Editing a nanobody against a universal stress protein

The target is a universal stress protein, with this sequence: MSYQNILVGVDGSKQADMAFEKAVDTAKTNDAKLYLLSIINGERYPSTGPGGYGFVSHSIYDSAIETMQKKLADYKKKAEAAGIKDVETDVKVGNAKVELAERYPKENDIDLIIIGATGLNVVGRLLVGSTAAYTIREAPCDVTVVKTNLKNQKLDIKETTYPEM

The binder is a nanobody, which starts as: QWQLVESGGGLVQAGGSLRLSCTASGFNADIIFEGWYRQTAGNEREWVAFIFDFGLEIYADSVKGRFTISRDNAKNTVYLQMNSLKPEDTAVYYCAAYGIDLDDPSGLPYWYWGQGTPVTVSS

Predicted complex (target, then binder):
């Protein structure tokens, strides 16, 4: 037993839900504090660029933050019901890779990051997505990439392969 | 350069349904979120629904429970299923995406807009 501060990224996807279940189980085994982090990738202020002009309504990010806060409250209740004594939740808007892999772990002394796979491609059964790949390379601590549920079964949903693959 | 092409608009009776489609082309970008705005005559565009790259769906209060956004990544297409349509839903619907052009070394995200597809809901 070695982990005391376990971080899991939560975004409501089925892959993130598998990561959450694994994180709860791992936190129980280690008697660890569980951090539930949702990151909304983007900027809070309007931006312009060559493809368009204009205003990004702050209400888009405000709605996303509110929705994620409600989802995180539900995840917190699930973790507490499963016996986790210390659960902390956070929603951040920013660069998802940097927040998950570097800033939040350093600020909270995270010693294990648990993340889900983000897609599939033609090369293999499960592709390590760009956020997961970045986290593996840049995180200051151990990283677990969750590919299966607690019964070691892969997602049975037809998750589409991203075209860039 | 990204291009967004909407389809599926038209005339429908109140209480009816329509499904809008938005297909992205010029594909070499990481999309952060995409979805729809709409614009009624004489008013500013208002956002309707968005889906984020990680799957989070958000809806304006005026459409919650009636509209559903979804994505088919194999077709690079986002759908807006509009049920229980009301005359107040009459607008030009614009597909919009916010994303990072992978060929742009700055890494800054940009907005892209479709041309719009008119939807008319008659009473």
């Amino acid at each position: 037993m070695s982990y005391q501060n376990i971080l899991v990224g939560v975004d409501g996807s089925k892959q993130a839900d598998m990561a959450f279940e694994k994180a709860v189980d791992t936190a129980k085994t280690n008697d660890a504090k569980l951090y539930l982090l949702s990151i909304i990738n983007g900027e809070r202020y309007p931006s312009t660029g060559p493809g368009g002009y204009g205003f990004v309504s702050h209400s888009i990010y405000d709605s996303a933050i509110e929705t994620m806060q409600k989802k995180l409250a539900d995840y917190k209740k699930k973790a507490e019901a499963a016996g986790i004594k210390d659960v902390e939740t956070d929603v951040k808007v920013g660069n998802a890779k940097v927040e998950l892999a570097e800033r939040y772990p350093k600020e909270n002394d995270i010693d294990l990051i648990i993340i889900g796979a983000t897609g599939l491609n033609v090369v293999g059964r499960l592709l390590v997505g760009s956020t997961a790949a970045y986290t593996i390379r840049e995180a200051p601590c151990d990283v677990t990439v969750v590919k299966t549920n607690l019964k070691n079964q892969k997602l049975d949903i037809k998750e589409t392969t991203y075209p860039e693959m | 350069q990204w291009q967004l092409v909407e389809s599926g608009g038209g005339l429908v009776q109140a209480g009816g349904s329509l499904r809008l489609s938005c297909t992205a082309s010029g594909f070499n970008a990481d999309i952060i979120f995409e979805g729809w705005y709409r614009q009624t005559a004489g008013n500013e565009r208002e956002w309707v629904a968005f889906i984020f790259d990680f799957g989070l769906e958000i809806y304006a209060d005026s459409v919650k429970g009636r509209f559903t956004i979804s994505r088919d990544n194999a077709k690079n297409t986002v759908y807006l299923q509009m049920n229980s349509l009301k005359p107040e839903d009459t607008a030009v619907y614009y597909c919009a995406a916010y994303g990072i052009d992978l060929d742009d070394p700055s890494g800054l995200p940009y907005w892209y807009w479709g041309q719009g597809t008119p939807v008319t809901v008659s009473s």

The site centers on a target helix carrying Ile60, Ser63 and Ala64, covered by the nanobody's CDR2 loop and framework Trp47. On one flank, CDR1 and CDR2 reach a target strand at Ile40 and Asn41. On the other, CDR3 meets a stretch around target Val56. Residues are numbered sequentially along each chain, not by an antibody scheme.

Every structure here is predicted, and every effect comes from comparing computed interfaces, with nothing measured. Each step edits the current lead, the best nanobody so far.

What happens when Tyr112 goes to Ser in CDR3? The modelled chance of binding stays about the same, and the starting design remains the current lead. Neither side chain keeps a consistent contact with the target, so although the nanobody shifts, there seems little to gain or lose here.

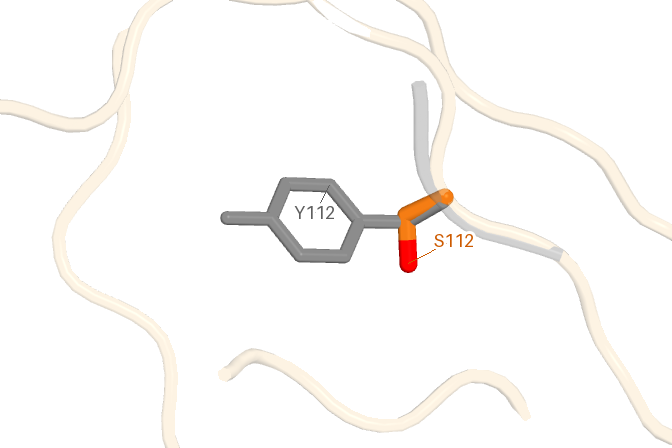
Tyr112 to Ser, with the old binder overlaid on the new pose, the old side chain gray and the new one orange; target residues, blue in close-ups, are too distant to appear. Throughout, dashed lines are the polar contacts of just the one model drawn; the text follows the consensus of the predictions, so the two can differ.

How does Tyr112's neighbor take an edit, Trp111 to Asp? This is expected to make little difference, and Trp stays. Trp111 rests on target Val56 and makes a backbone hydrogen bond with target Gly52. Asp lies against target Phe55 instead, in a shifted pose that also brings the nanobody's Phe33 and Tyr37 onto that residue. The gains may offset the losses.

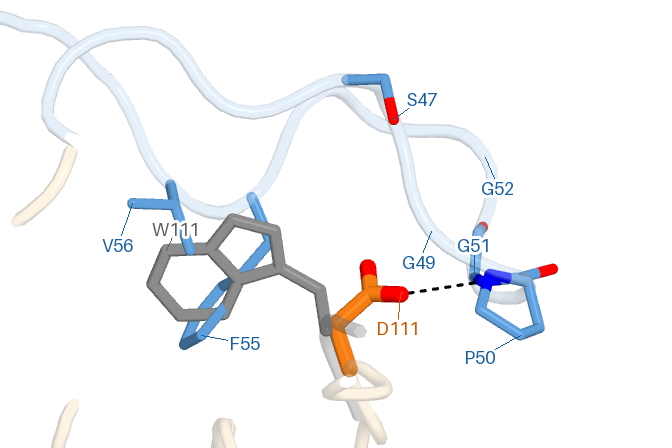
Trp111 to Asp, shown with target Gly52, Phe55 and Val56.

What about Phe50 to Leu in CDR2 together with Leu108 to Arg in CDR3? This design is more likely to bind, by the model, and becomes the current lead. Leu50 covers target Ile60 as Phe did, while Arg108 grazes target Thr48, where Leu had no lasting contact. As the pose moves, framework Tyr37 and Arg45 close on target Phe55, with Tyr37 hydrogen bonding to its backbone. That added grip may explain the gain, but neither edit can be credited alone.

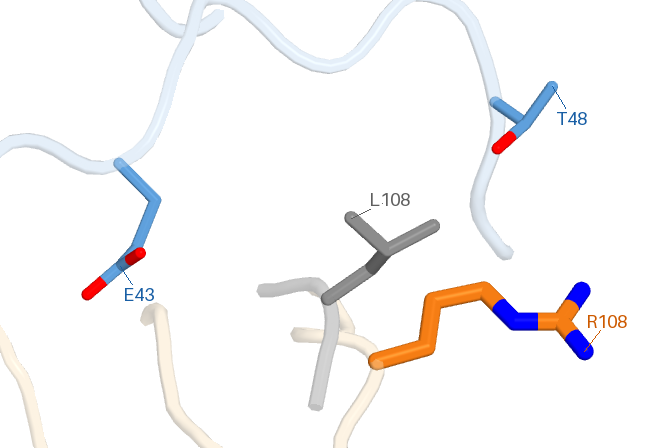
Leu108 to Arg, near target Glu43 and Thr48.

What does Phe52 to Tyr do in CDR2? It is expected to hurt badly and is dropped. Phe52 sits among target Ile40, Ile60, Tyr61 and Ala64, between strand and helix. With Tyr, the model cannot place the nanobody reliably. The only addition is a hydroxyl, so this greasy pocket probably lacks the room or the hydrogen bond partner for it.

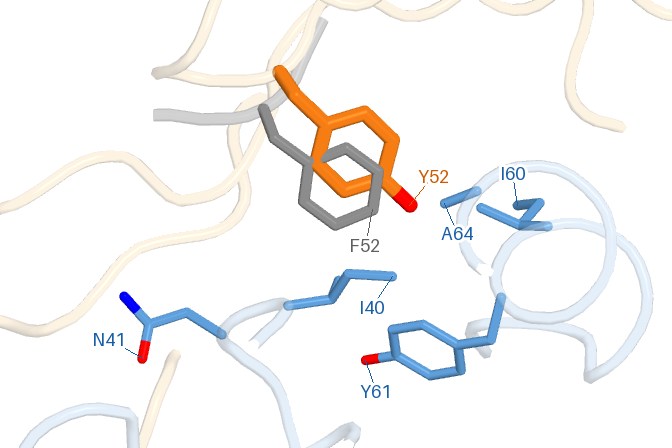
Phe52 to Tyr, among target Ile40, Ile60, Tyr61 and Ala64.

And Tyr98 to Ser, in CDR3? By the model, the nanobody becomes far less likely to bind, so Tyr stays. Its ring lies against target Val56, whereas the Ser design has no dependable pose. A short polar side chain presumably cannot cover that hydrophobic spot.

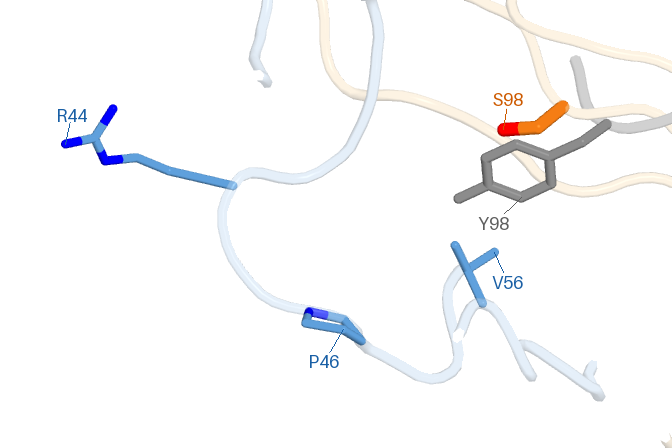
Tyr98 to Ser, with target Arg44, Pro46 and Val56.

How does CDR2 respond to Ile58 to Thr? The edit is expected to hurt a great deal and is set aside. Ile58 presses on the target helix at Ile60, Ser63 and Ala64, and with Thr no convincing complex emerges. Both side chains branch close to the backbone, but Thr is smaller and more polar, which suggests that nonpolar bulk matters here.

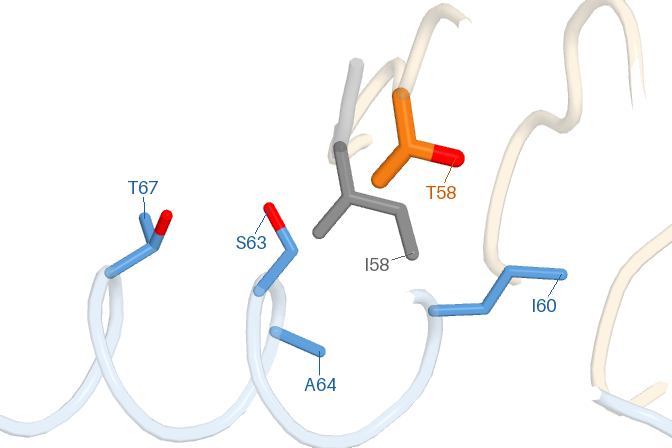
Ile58 to Thr, beside target Ile60, Ser63, Ala64 and Thr67.

What follows from pairing Phe52 to Ala with Arg108 to Thr? The model makes this design much less likely to bind, and neither edit is kept. Ala52 loses the pocket around target Ile40 and Tyr61, and Thr108 loses the faint touch on target Thr48. The nanobody moves toward target Pro50 and gives up part of its hold on target Phe55. The emptied pocket is the likelier cause, though this step does not separate the edits.

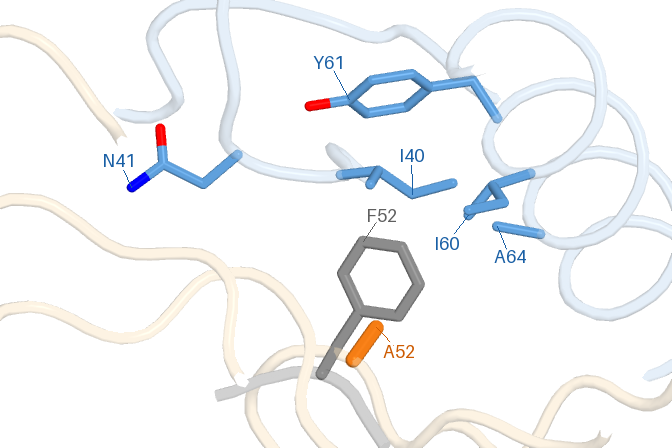
Phe52 to Ala, with target Ile40, Ile60, Tyr61 and Ala64.

What comes of Leu56 to His in CDR2? It is expected to hurt, and Leu remains. Leu56 lies along target Ala64, Thr67, Met68 and Lys71. His hydrogen bonds to target Ser63 and Thr67 but leaves Met68 and Lys71, and in the shifted pose the nanobody's Tyr37 and Trp47 lose their hydrogen bonds. The new polar contacts apparently do not repay what they displace.

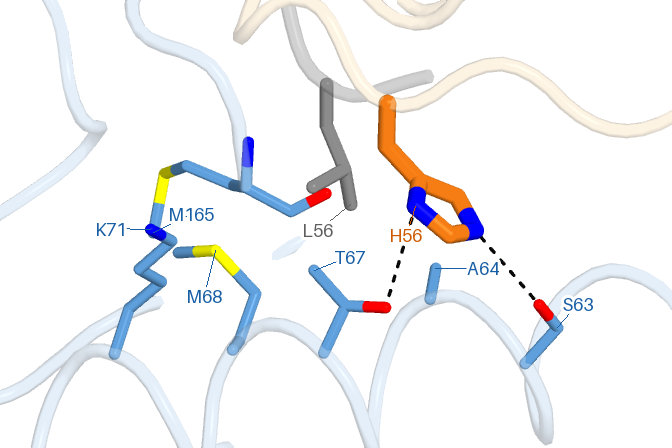
Leu56 to His, along target Ser63, Ala64, Thr67, Met68 and Lys71.

How do Asp53 to Tyr and Ile58 to Lys fare together in CDR2? The result is less likely to bind, by the model, and the current lead stands. Asp53 only brushes target Asn41, while Tyr reaches target Leu120 and hydrogen bonds to the backbone of target Ile39. Lys58 keeps target Ile60 but lets go of Ser63 and Ala64, and the nanobody's Trp47 loosens from the same helix. Losing helix contact may be the cost, though either edit could be responsible.

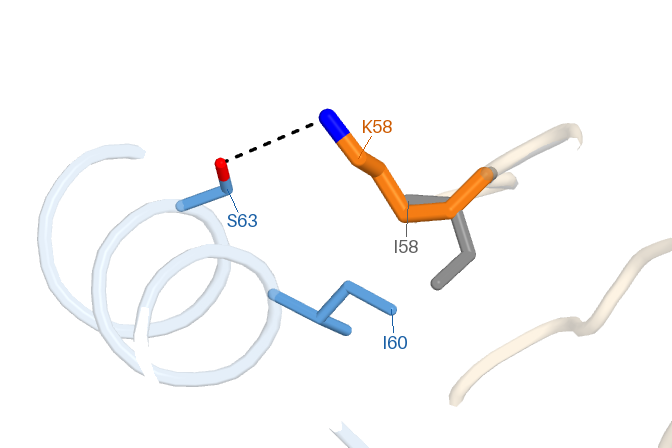
Ile58 to Lys, with target Ile60 and Ser63 and the old binder overlaid on the new pose.

Does Trp111 to Tyr change the picture? The predicted effect is about neutral, so Trp is retained. In the current lead it touches target Gly51, Phe55 and Val56, while Tyr touches target Gly54 and Val56. The nanobody's Tyr37 and Arg45 also come off target Phe55, which suggests that this flank allows more than one arrangement.

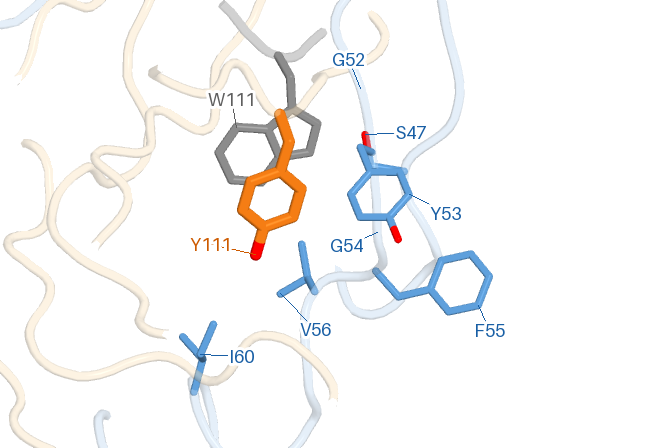
Trp111 to Tyr, near target Gly54, Phe55 and Val56.

What does Asp53 to Phe do as a single edit? It is expected to hurt and is not carried forward. Phe trades the light contact with target Asn41 for one with target Leu120. Meanwhile the nanobody's Trp47 and Ile58 leave target Ser63, and its Leu56 leaves target Met68. Both designs with a ring at 53 reach Leu120 and lose helix contacts, so the ring may draw CDR2 out of position.

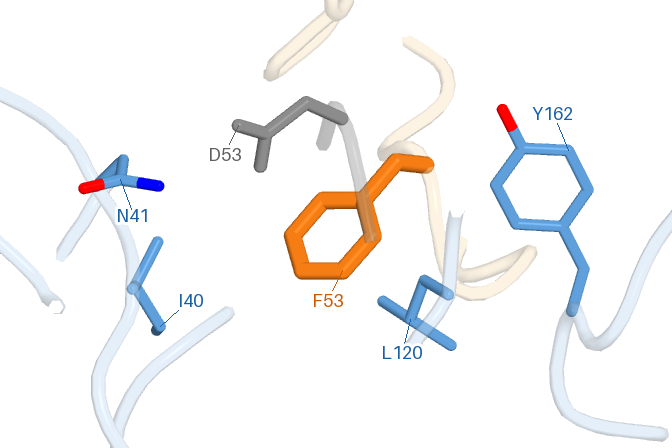
Asp53 to Phe, with target Ile40, Asn41, Leu120 and Tyr162.

How about Arg108 to Tyr? The design is about as likely to bind as before, by the model, and Arg stays. Where Arg skims target Thr48, Tyr settles against target Tyr53, and the nanobody's Tyr98 gains a hydrogen bond to the backbone of target Gly54. Its Tyr37 and Arg45 lose target Phe55, however, so this looks like an even exchange.

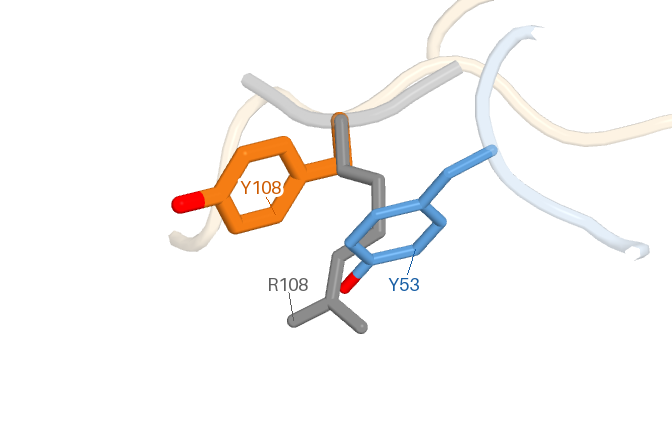
Arg108 to Tyr, beside target Tyr53, with the old binder overlaid on the new pose.

What is the effect of Ile32 to Val in CDR1? Binding becomes less likely in the model, so Ile is kept. Val, a carbon shorter, actually sits more firmly on target Asn41 than Ile does, while the nanobody's Phe54 loses target Asp11. These small changes do not clearly explain the result.

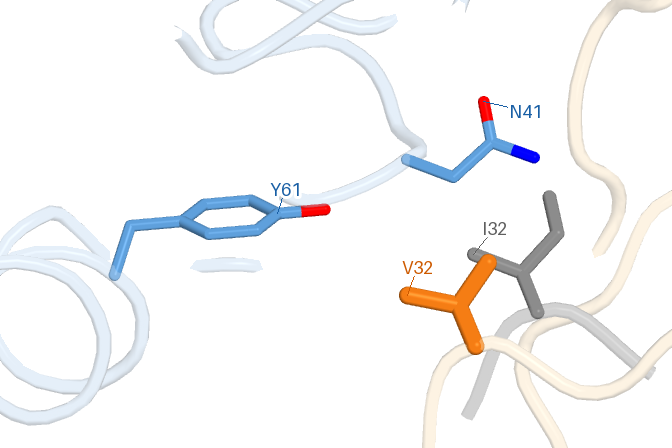
Ile32 to Val, with target Asn41 and Tyr61.

What happens with Trp111 to Phe? The edit is expected to help, and this design takes over as the current lead. Phe keeps target Phe55 and Val56 but drops Gly51, and the nanobody's Tyr110 comes off target Pro50. Since Asp and Tyr bring no gain at this position, a compact, wholly nonpolar ring may fit best, although the contacts alone do not show why.

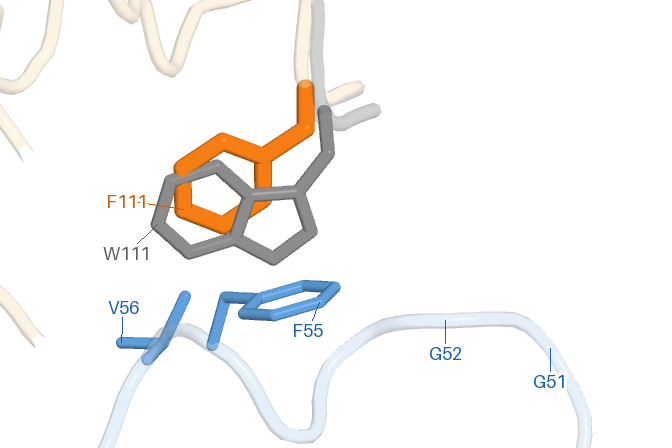
Trp111 to Phe, with target Gly51, Gly52, Phe55 and Val56.

And Phe54 to Asn, in CDR2? By the model, the nanobody is more likely to bind, and the edit joins the current lead. Phe54 lies against target Asp11 and Ile40, whereas Asn only grazes target Asp11, Ile39 and Met68. The nanobody's Asp53 now settles onto target Asn41. A smaller polar residue may be a better neighbor for the charged Asp11, and may give the loop room to seat itself.

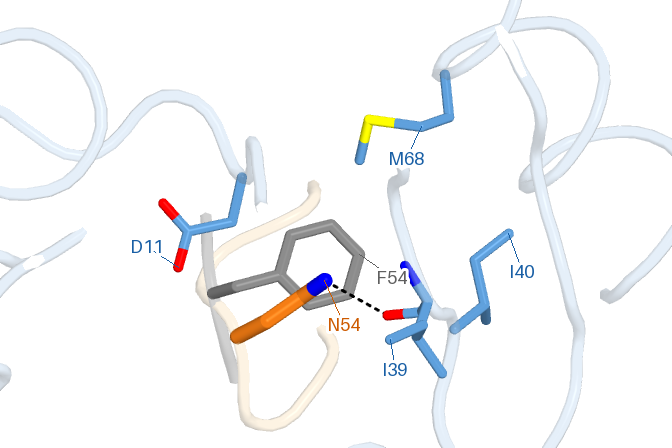
Phe54 to Asn, among target Asp11, Ile39, Ile40 and Met68.

How does Phe52 to Met turn out? It is expected to hurt, and Phe stays. Met holds target Ile60 but misses Ile40, Tyr61 and Ala64, and the nanobody's Ile32 slips off target Asn41. Hydrophobicity alone seems insufficient, as a flexible chain does not fill this pocket the way a flat ring does.

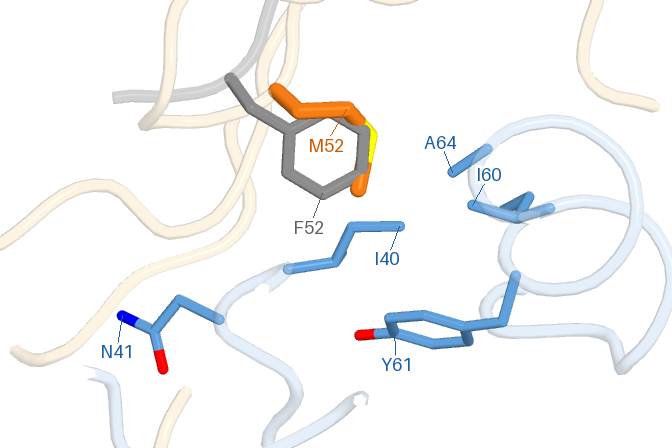
Phe52 to Met, with target Ile40, Asn41, Ile60, Tyr61 and Ala64.

Does Asn54 to Gln make a difference? Hardly any is predicted, and the current lead keeps Asn. The longer amide exchanges glancing contacts with target Asp11, Ile39 and Met68 for equally light ones with target Ile39, Ile40 and Asn41. That fits a position with little need for tight packing.

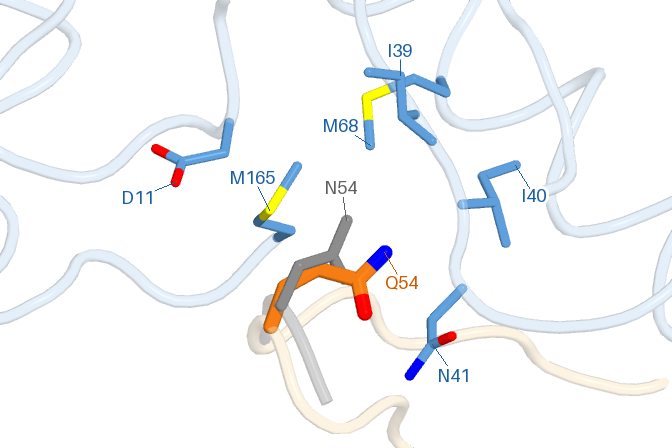
Asn54 to Gln, near target Asp11, Ile39, Ile40, Asn41 and Met68.

The best design overall carries Phe50 to Leu, Phe54 to Asn, Leu108 to Arg and Trp111 to Phe. It is far more likely to bind than the starting nanobody, by the model, though confidence in its predicted interface is only moderate.

Its sequence is: QWQLVESGGGLVQAGGSLRLSCTASGFNADIIFEGWYRQTAGNEREWVALIFDNGLEIYADSVKGRFTISRDNAKNTVYLQMNSLKPEDTAVYYCAAYGIDLDDPSGRPYFYWGQGTPVTVSS

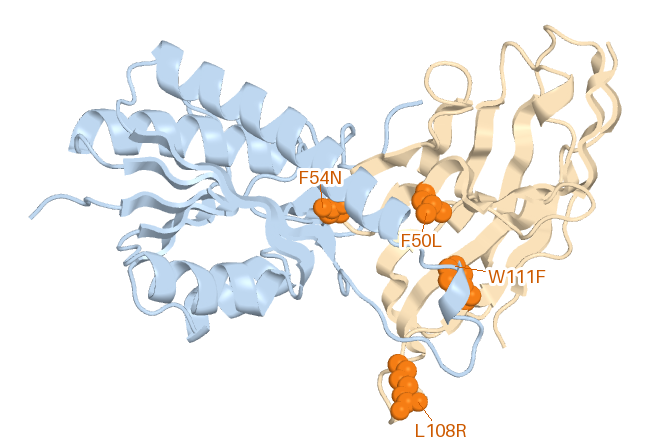
The whole final complex, with the target pale blue, the binder pale orange and the side chains that differ from the start as orange spheres.

So what does this target want from a binder? The predictions favor a nonpolar surface over its helix from Ile60 to Met68. On the nanobody, that means a plain aromatic ring at Phe52 and aliphatic side chains at Leu56 and Ile58, with Phe33, Trp47 and Leu50 also gathered around target Ile60. A second patch, target Phe55 and Val56, is best served by the nanobody's aromatic Tyr98 and Phe111, supported by framework Tyr37, Arg45 and Trp113, though contacts on this flank can rearrange at little predicted cost.

Near the target strand, the predictions favor Ile32 on the nanobody, along with modest polar side chains: Asp at 53, which hydrogen bonds to target Asn41 in the final design, and Asn or Gln at 54. Nanobody position 108 accepts Arg or Tyr, and 112 accepts Tyr or Ser. The edits to avoid, by the model, are those that add a hydroxyl or remove the ring at 52, shrink 98 to Ser, put polar side chains at 56 or 58, or place a ring at 53. New contacts are not expected to pay when they loosen the hold on the helix.